Designing a minibinder for an Ideonella META domain protein

The target, a META domain-containing protein from Ideonella: MEHRPLRGTYWKVVELGGAKVAVSDRVQEPHLNFSASELRVSGSSGCNRLMGSFEHQGAALKFGPLAGTRMACLEPALASQEQQIFTQLQRVRSYRIHGDDLALLDATGQVSLKLQSVMLR

The starting binder, 77 residues long: GIVEEIEYQNITFKEFIKQAKDFKEFFEEFTDKDLKKAKKLVKENKDYAKYETEDFTLIFRKNGDKLTVSVEKYKKN

Predicted structure:
């Protein structure tokens, strides 16, 4: 079985803290990209761009401080979801990949985020 | 033009400077003068410091031993 690499893959966020991500055609789908060449992560929280650094060794994964743009997020559910993305990312300590599925895990081994890669993106 | 706002949360001054230099999309590089002035303002003020230039404004707010840093970028002609 081939697994997607963590780095150089577009990862669509599909679950946060066990709940499915809400999407809207008015904002970008939430997603992460781990740079293939640098310890940089970038993406979207929906309403805003996000960027930061990460540490990666084996299955260990930890984000440094995150920055984001401050565009107005007019839909309350998307604003709450955006804040949860930032909060959950800061809790991540490890990851697992199985095929096209990425799970980001907290210090207790519980899933903070679930992400999926797509073949054509 | 429209001012772009960027926010760095739960960050030390040193971490902010490193990220700002590494991620130029969010922030123009400090000159040595800007660095010295901003560091002095943060050191001398308890909970709030503001550093303004022609191209950007930095607002530092203390949360215990960490900062929230807001960057207001002005559109260049």

The site comprises target strand residues R40, R49, M51 to S53 and P65 to T69, loop residues L39 and R70, and helix residue Q83. All structures here are computed, so every effect on binding is a prediction, not a measurement. Each round alters the current lead, initially the starting binder.

What does E to P at position 7 do? This residue lies in the binder's first strand and has no dependable contacts, since the starting design cannot be docked with confidence. By the model, the variant is less likely to bind. Its placement stays uncertain, so contacts offer no explanation, though proline generally suits strands poorly.

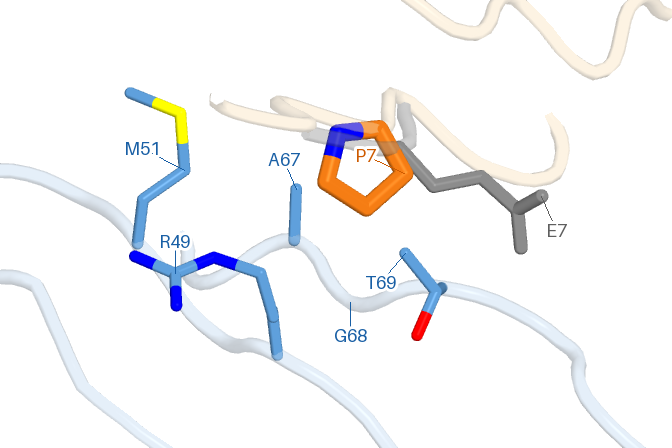
E to P at 7 near target A67, G68 and T69, with the old binder laid onto the new pose (old side chain gray, new orange, target blue). Each close-up shows one of several predicted models, with close polar atoms joined by dashes; the text follows the consensus of the predictions, so the two can differ.

What about D to F at position 22 with F to Y at 26? Neither residue, in the first helix and the following loop respectively, has an established contact. The pair is predicted to be more likely to bind and becomes the current lead. F22 rests against target L39, R40 and S53 and makes a backbone hydrogen bond with R40, while Y26 meets M51. Covering this surface with rings plausibly helps, but the substitutions are not separated here.

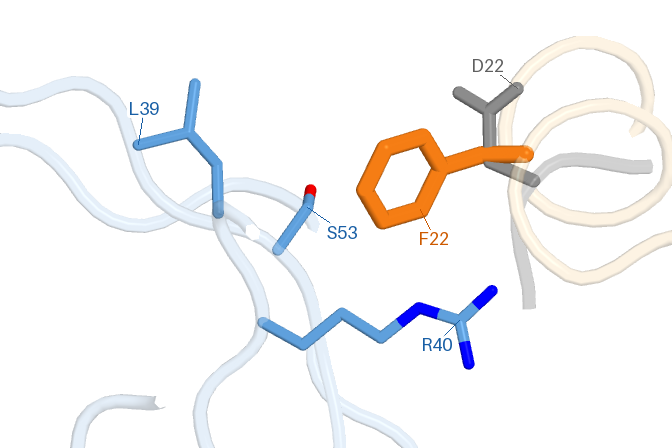
D to F at 22 beside target L39, R40 and S53, with the old binder laid onto the new pose.

How do Q to V at position 19 and E to L at 25 fare? Helix residue Q19 hydrogen-bonds to target S53 and touches P65, and loop residue E25 forms a salt bridge with R40. The model finds binding far less likely. No reliable placement remains, perhaps because neither hydrocarbon side chain can make those polar bonds.

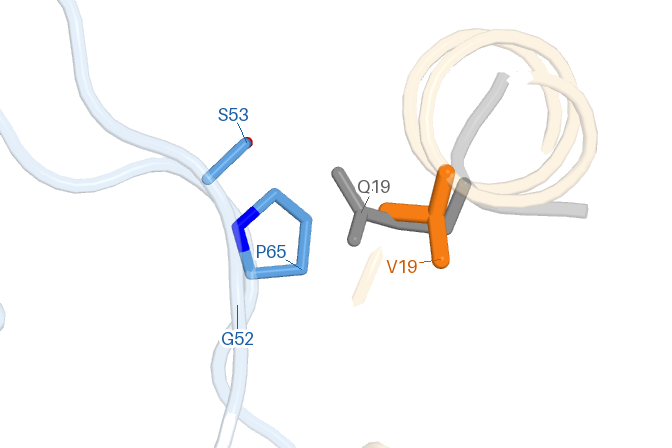
Q to V at 19, with target G52, S53 and P65.

What follows from Y to A at position 8 and E to R at 25? Strand residue Y8 lies across target P65, L66 and A67, while E25 pairs with R40. Binding becomes far less likely in the prediction, and the docking is again uncertain. Removing the ring or setting a positive charge against R40 could each be responsible.

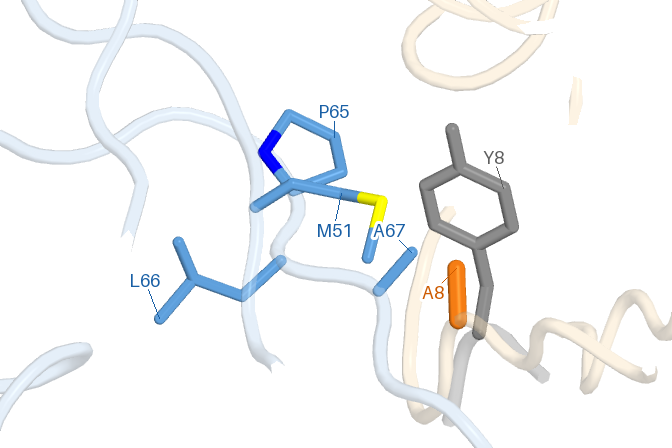
Y to A at 8, with target M51, P65, L66 and A67.

And E to Q at position 7 with E to L at 72? E7 shares a backbone-to-backbone hydrogen bond with target G68 and leans on R70, forming a salt bridge. E72, in the fourth strand, has no lasting target contact. This design is more likely to bind, by the model, and both substitutions are kept. Q7 retains the G68 bond and R70 contact, so the salt bridge appears dispensable. L72 stays off the target, and the contacts leave the gain unexplained.

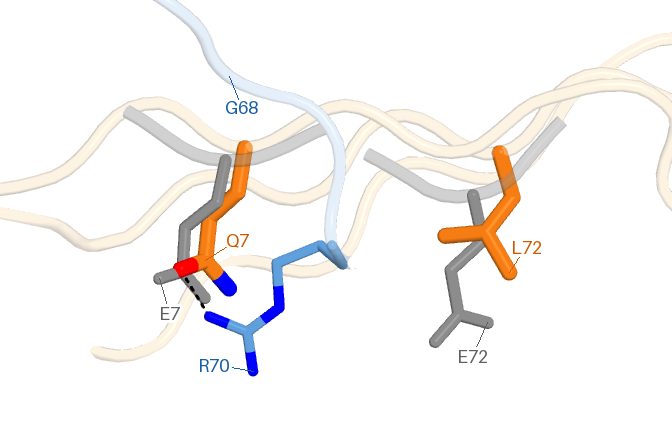
E to Q at 7 and E to L at 72, with target G68 and R70.

What comes of E to D at position 4, I to F at 11, E to A at 15 and F to L at 22? E4 forms a salt bridge with target R49, I11 touches P65, E15 grazes it, and F22 covers L39, R40 and S53. The combination is computed to be less likely to bind. D4 keeps the bridge and F11 adds L66, but A15 disengages and L22 loses L39. Binder Y8 leaves P65 and L66, while Q19 shifts from S53 toward G52 and the P65 backbone. The bulkier F11 may displace Y8, though no substitution is isolated.

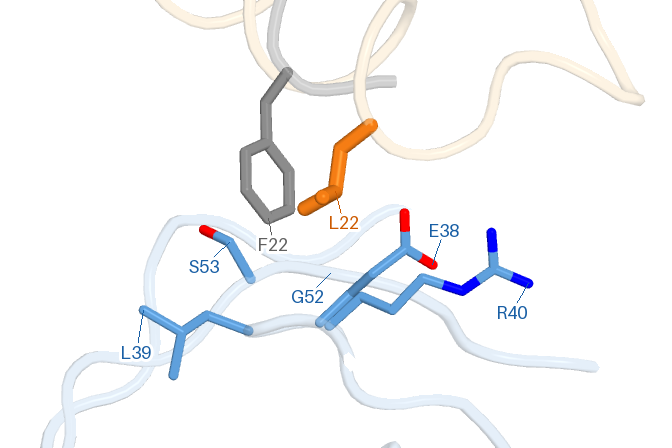
F to L at 22, with target L39, R40, G52 and S53.

What is the effect of F to I at position 30? This binder loop residue has no regular contact with the target. The model rates the variant more likely to bind, making it the current lead. I30 also stays clear, but binder F27 now reaches target M51, suggesting that the smaller side chain lets the loop settle differently.

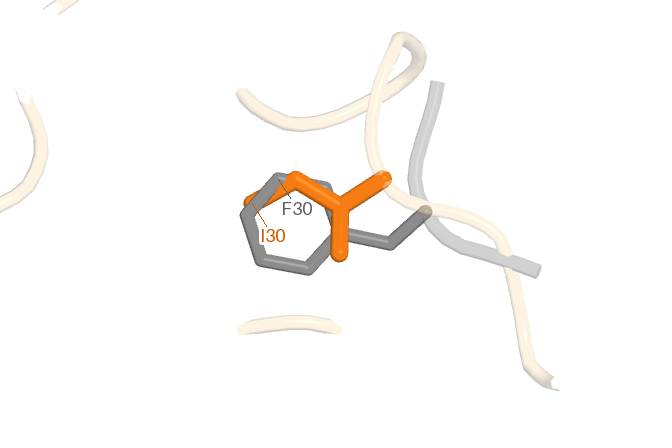
F to I at 30, with no target residue close enough to draw.

How about Q to N at position 7 and F to D at 23? Q7 engages target G68 and R70, and loop residue F23 sits against R40, M51 and G52. The result is far less likely to bind, by the model, and lacks a trustworthy placement. Putting a charge where a ring covered methionine is a plausible cause, although the shorter N7 may contribute.

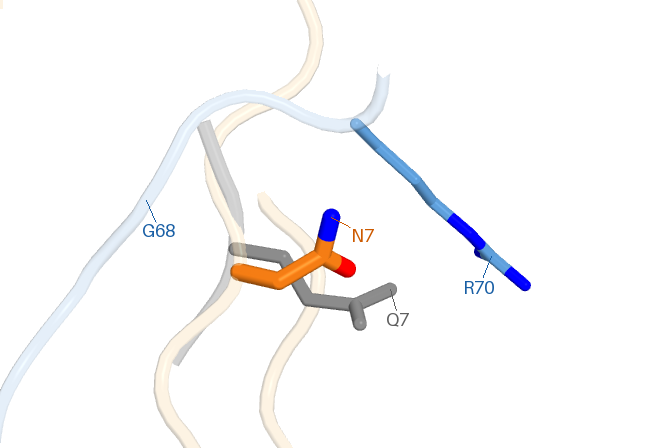
Q to N at 7, with target G68 and R70.

What happens with E to K at position 15 and F to W at 23? E15 only brushes target P65, while F23 meets R40, M51 and G52. Predicted binding is less likely. K15 lies more firmly against P65, W23 keeps the same partners, and binder E4 gains T69, so the contacts do not account for the decline.

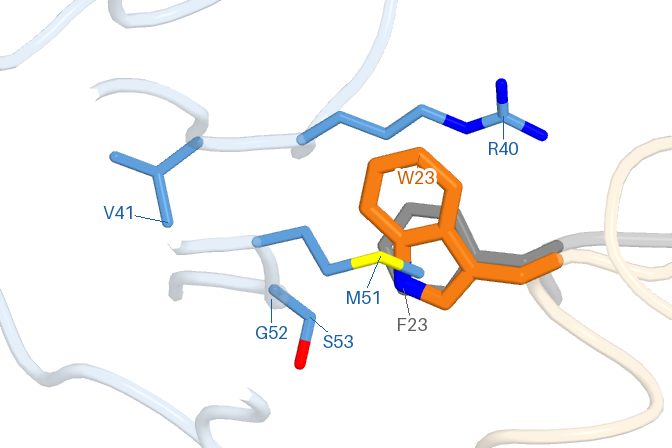
F to W at 23, with target R40, M51, G52 and S53.

Where does F to N at position 22 lead? F22 spans target L39, R40 and S53, with its backbone bond to R40. The variant is less likely to bind, according to the model. N22 touches only R40 and loses the bond, although binder E4 picks up T69. A small polar side chain probably covers too little of this patch.

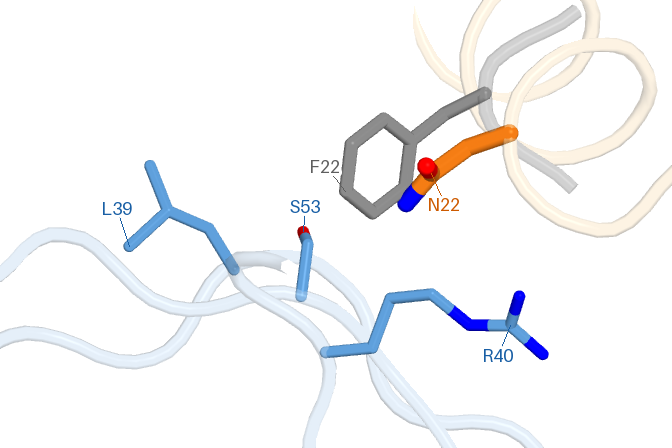
F to N at 22, with target L39, R40 and S53.

What do I to W at position 6 and I to V at 11 bring? In the first strand, I6 touches target A67 and I11 touches P65. Together they make binding more likely in the model, and both carry forward. W6 spreads over R49, L50, M51, A67, G68 and T69, while V11 keeps P65. The broad indole ring is a likely contributor, though it is not tested alone.

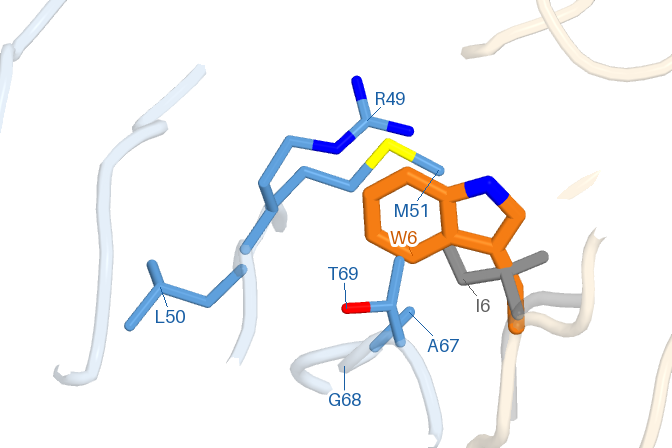
I to W at 6, with target R49 to M51 and A67 to T69.

What about Q to E at position 9, F to W at 22, F to S at 23 and E to Y at 25? Q9 skims target L66 and R70, F22 and F23 cover L39, R40 and M51 to S53 between them, and E25 pairs with R40. The model makes this design far less likely to bind. W22 retains only S53, S23 scarcely reaches M51, and E9 and Y25 disengage. Losing the grip around R40 probably matters, but the blame cannot be divided.

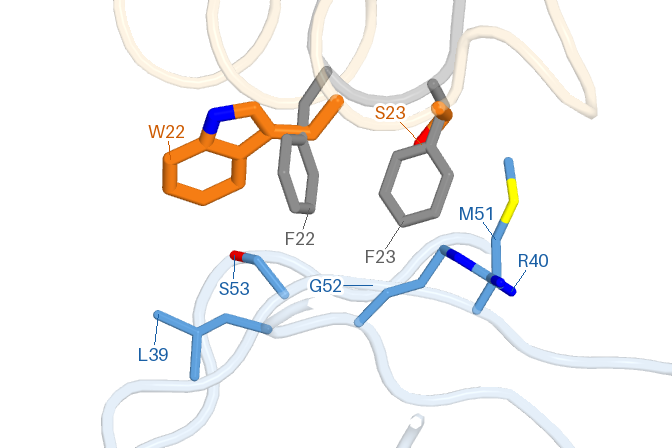
F to W at 22 and F to S at 23, with target L39, R40 and M51 to S53.

How do I to V at position 2 and S to N at 70 compare? Neither binder residue, in a loop and the fourth strand respectively, consistently touches the target. The variant is about as likely to bind, by the model, so the current lead stands. V2 remains apart and N70 just grazes target R70, consistent with peripheral positions.

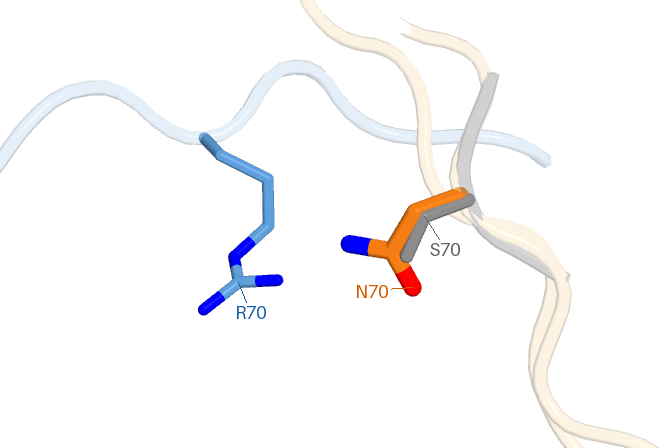
S to N at binder position 70, with target R70.

What results from K to E at position 14, Q to S at 19, E to K at 44 and K to L at 76? Only Q19 engages the target, at S53 and P65. The set is predicted to be more likely to bind and becomes the current lead. S19 keeps P65 without the S53 bond, and the other new residues stay off the target. Binder Q9 gains a hydrogen bond to Q83, while W6 releases L50. The new bond may help, but no single substitution earns the credit.

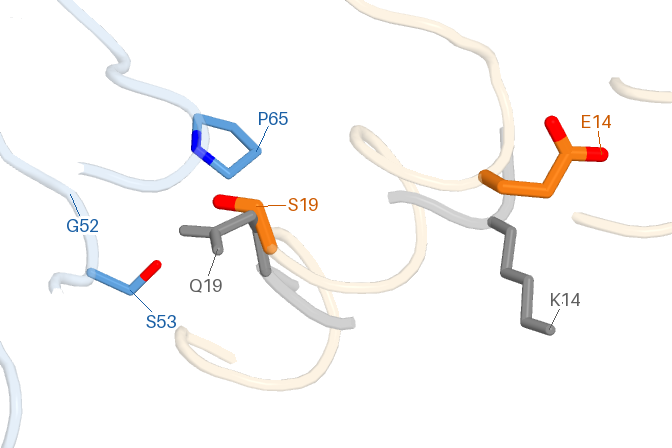
Q to S at 19 and K to E at 14, with target G52, S53 and P65.

What does F to D at position 22 do? F22 still lies against target L39, R40 and S53. Restoring the original aspartate leaves the design less likely to bind, by the model. D22 keeps only the backbone bond to R40. Binder W6 regains L50, but Q9 loses Q83 and S19 loses P65. This isolated reversal suggests that the ring's coverage is worth more than a negative charge near R40.

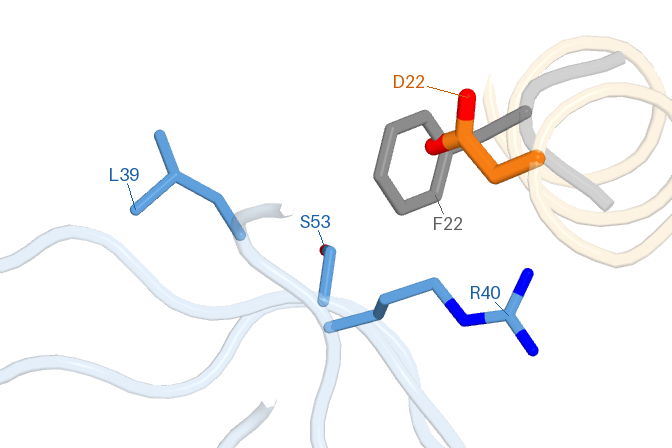
F to D at 22, with target L39, R40 and S53.

And W to F at position 6 with F to E at 22? W6 covers target M51 and A67 to T69, and F22 covers L39, R40 and S53. Binding is far less likely in the prediction. F6 touches only M51, and E22 retains only the R40 backbone bond, so shrinking both patches probably explains the drop.

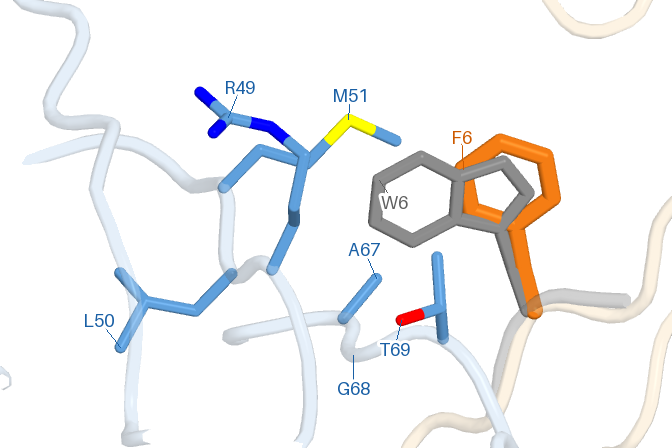
W to F at 6, with target R49 to M51 and A67 to T69.

The best design overall comes from round 14. By the model, it is far more likely to bind than the start, and its interface is confidently placed.

Its sequence: GIVEEWQYQNVTFEEFIKSAKFFKEYFEEITDKDLKKAKKLVKKNKDYAKYETEDFTLIFRKNGDKLTVSVLKYKLN

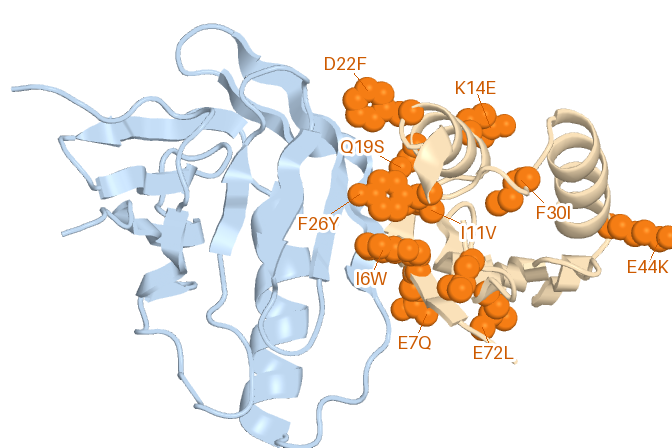
The final complex, target pale blue and binder pale orange, with side chains that differ from the start as orange spheres.

What does this target want from a binder? The predictions favor a strand whose position 7 bonds to the backbone of target G68, flanked by broad aromatics: W6 over M51 and A67 to T69, and Y8 over P65 to A67. Binder E5 and Q7 lie against R70, Q9 offers a polar group to Q83, and E15 and S19 meet P65. They also favor phenylalanine at 22 against L39, R40 and S53, rings at 23, 26 and 27 around M51, and an acidic residue at 25 facing R40.

The predictions argue against proline at 7 and small polar residues at 22. With less certainty, since these changes come in combinations, they discourage shrinking the rings at 6, 8 or 23, putting tryptophan at 22 or 23, and removing the negative charge at 25.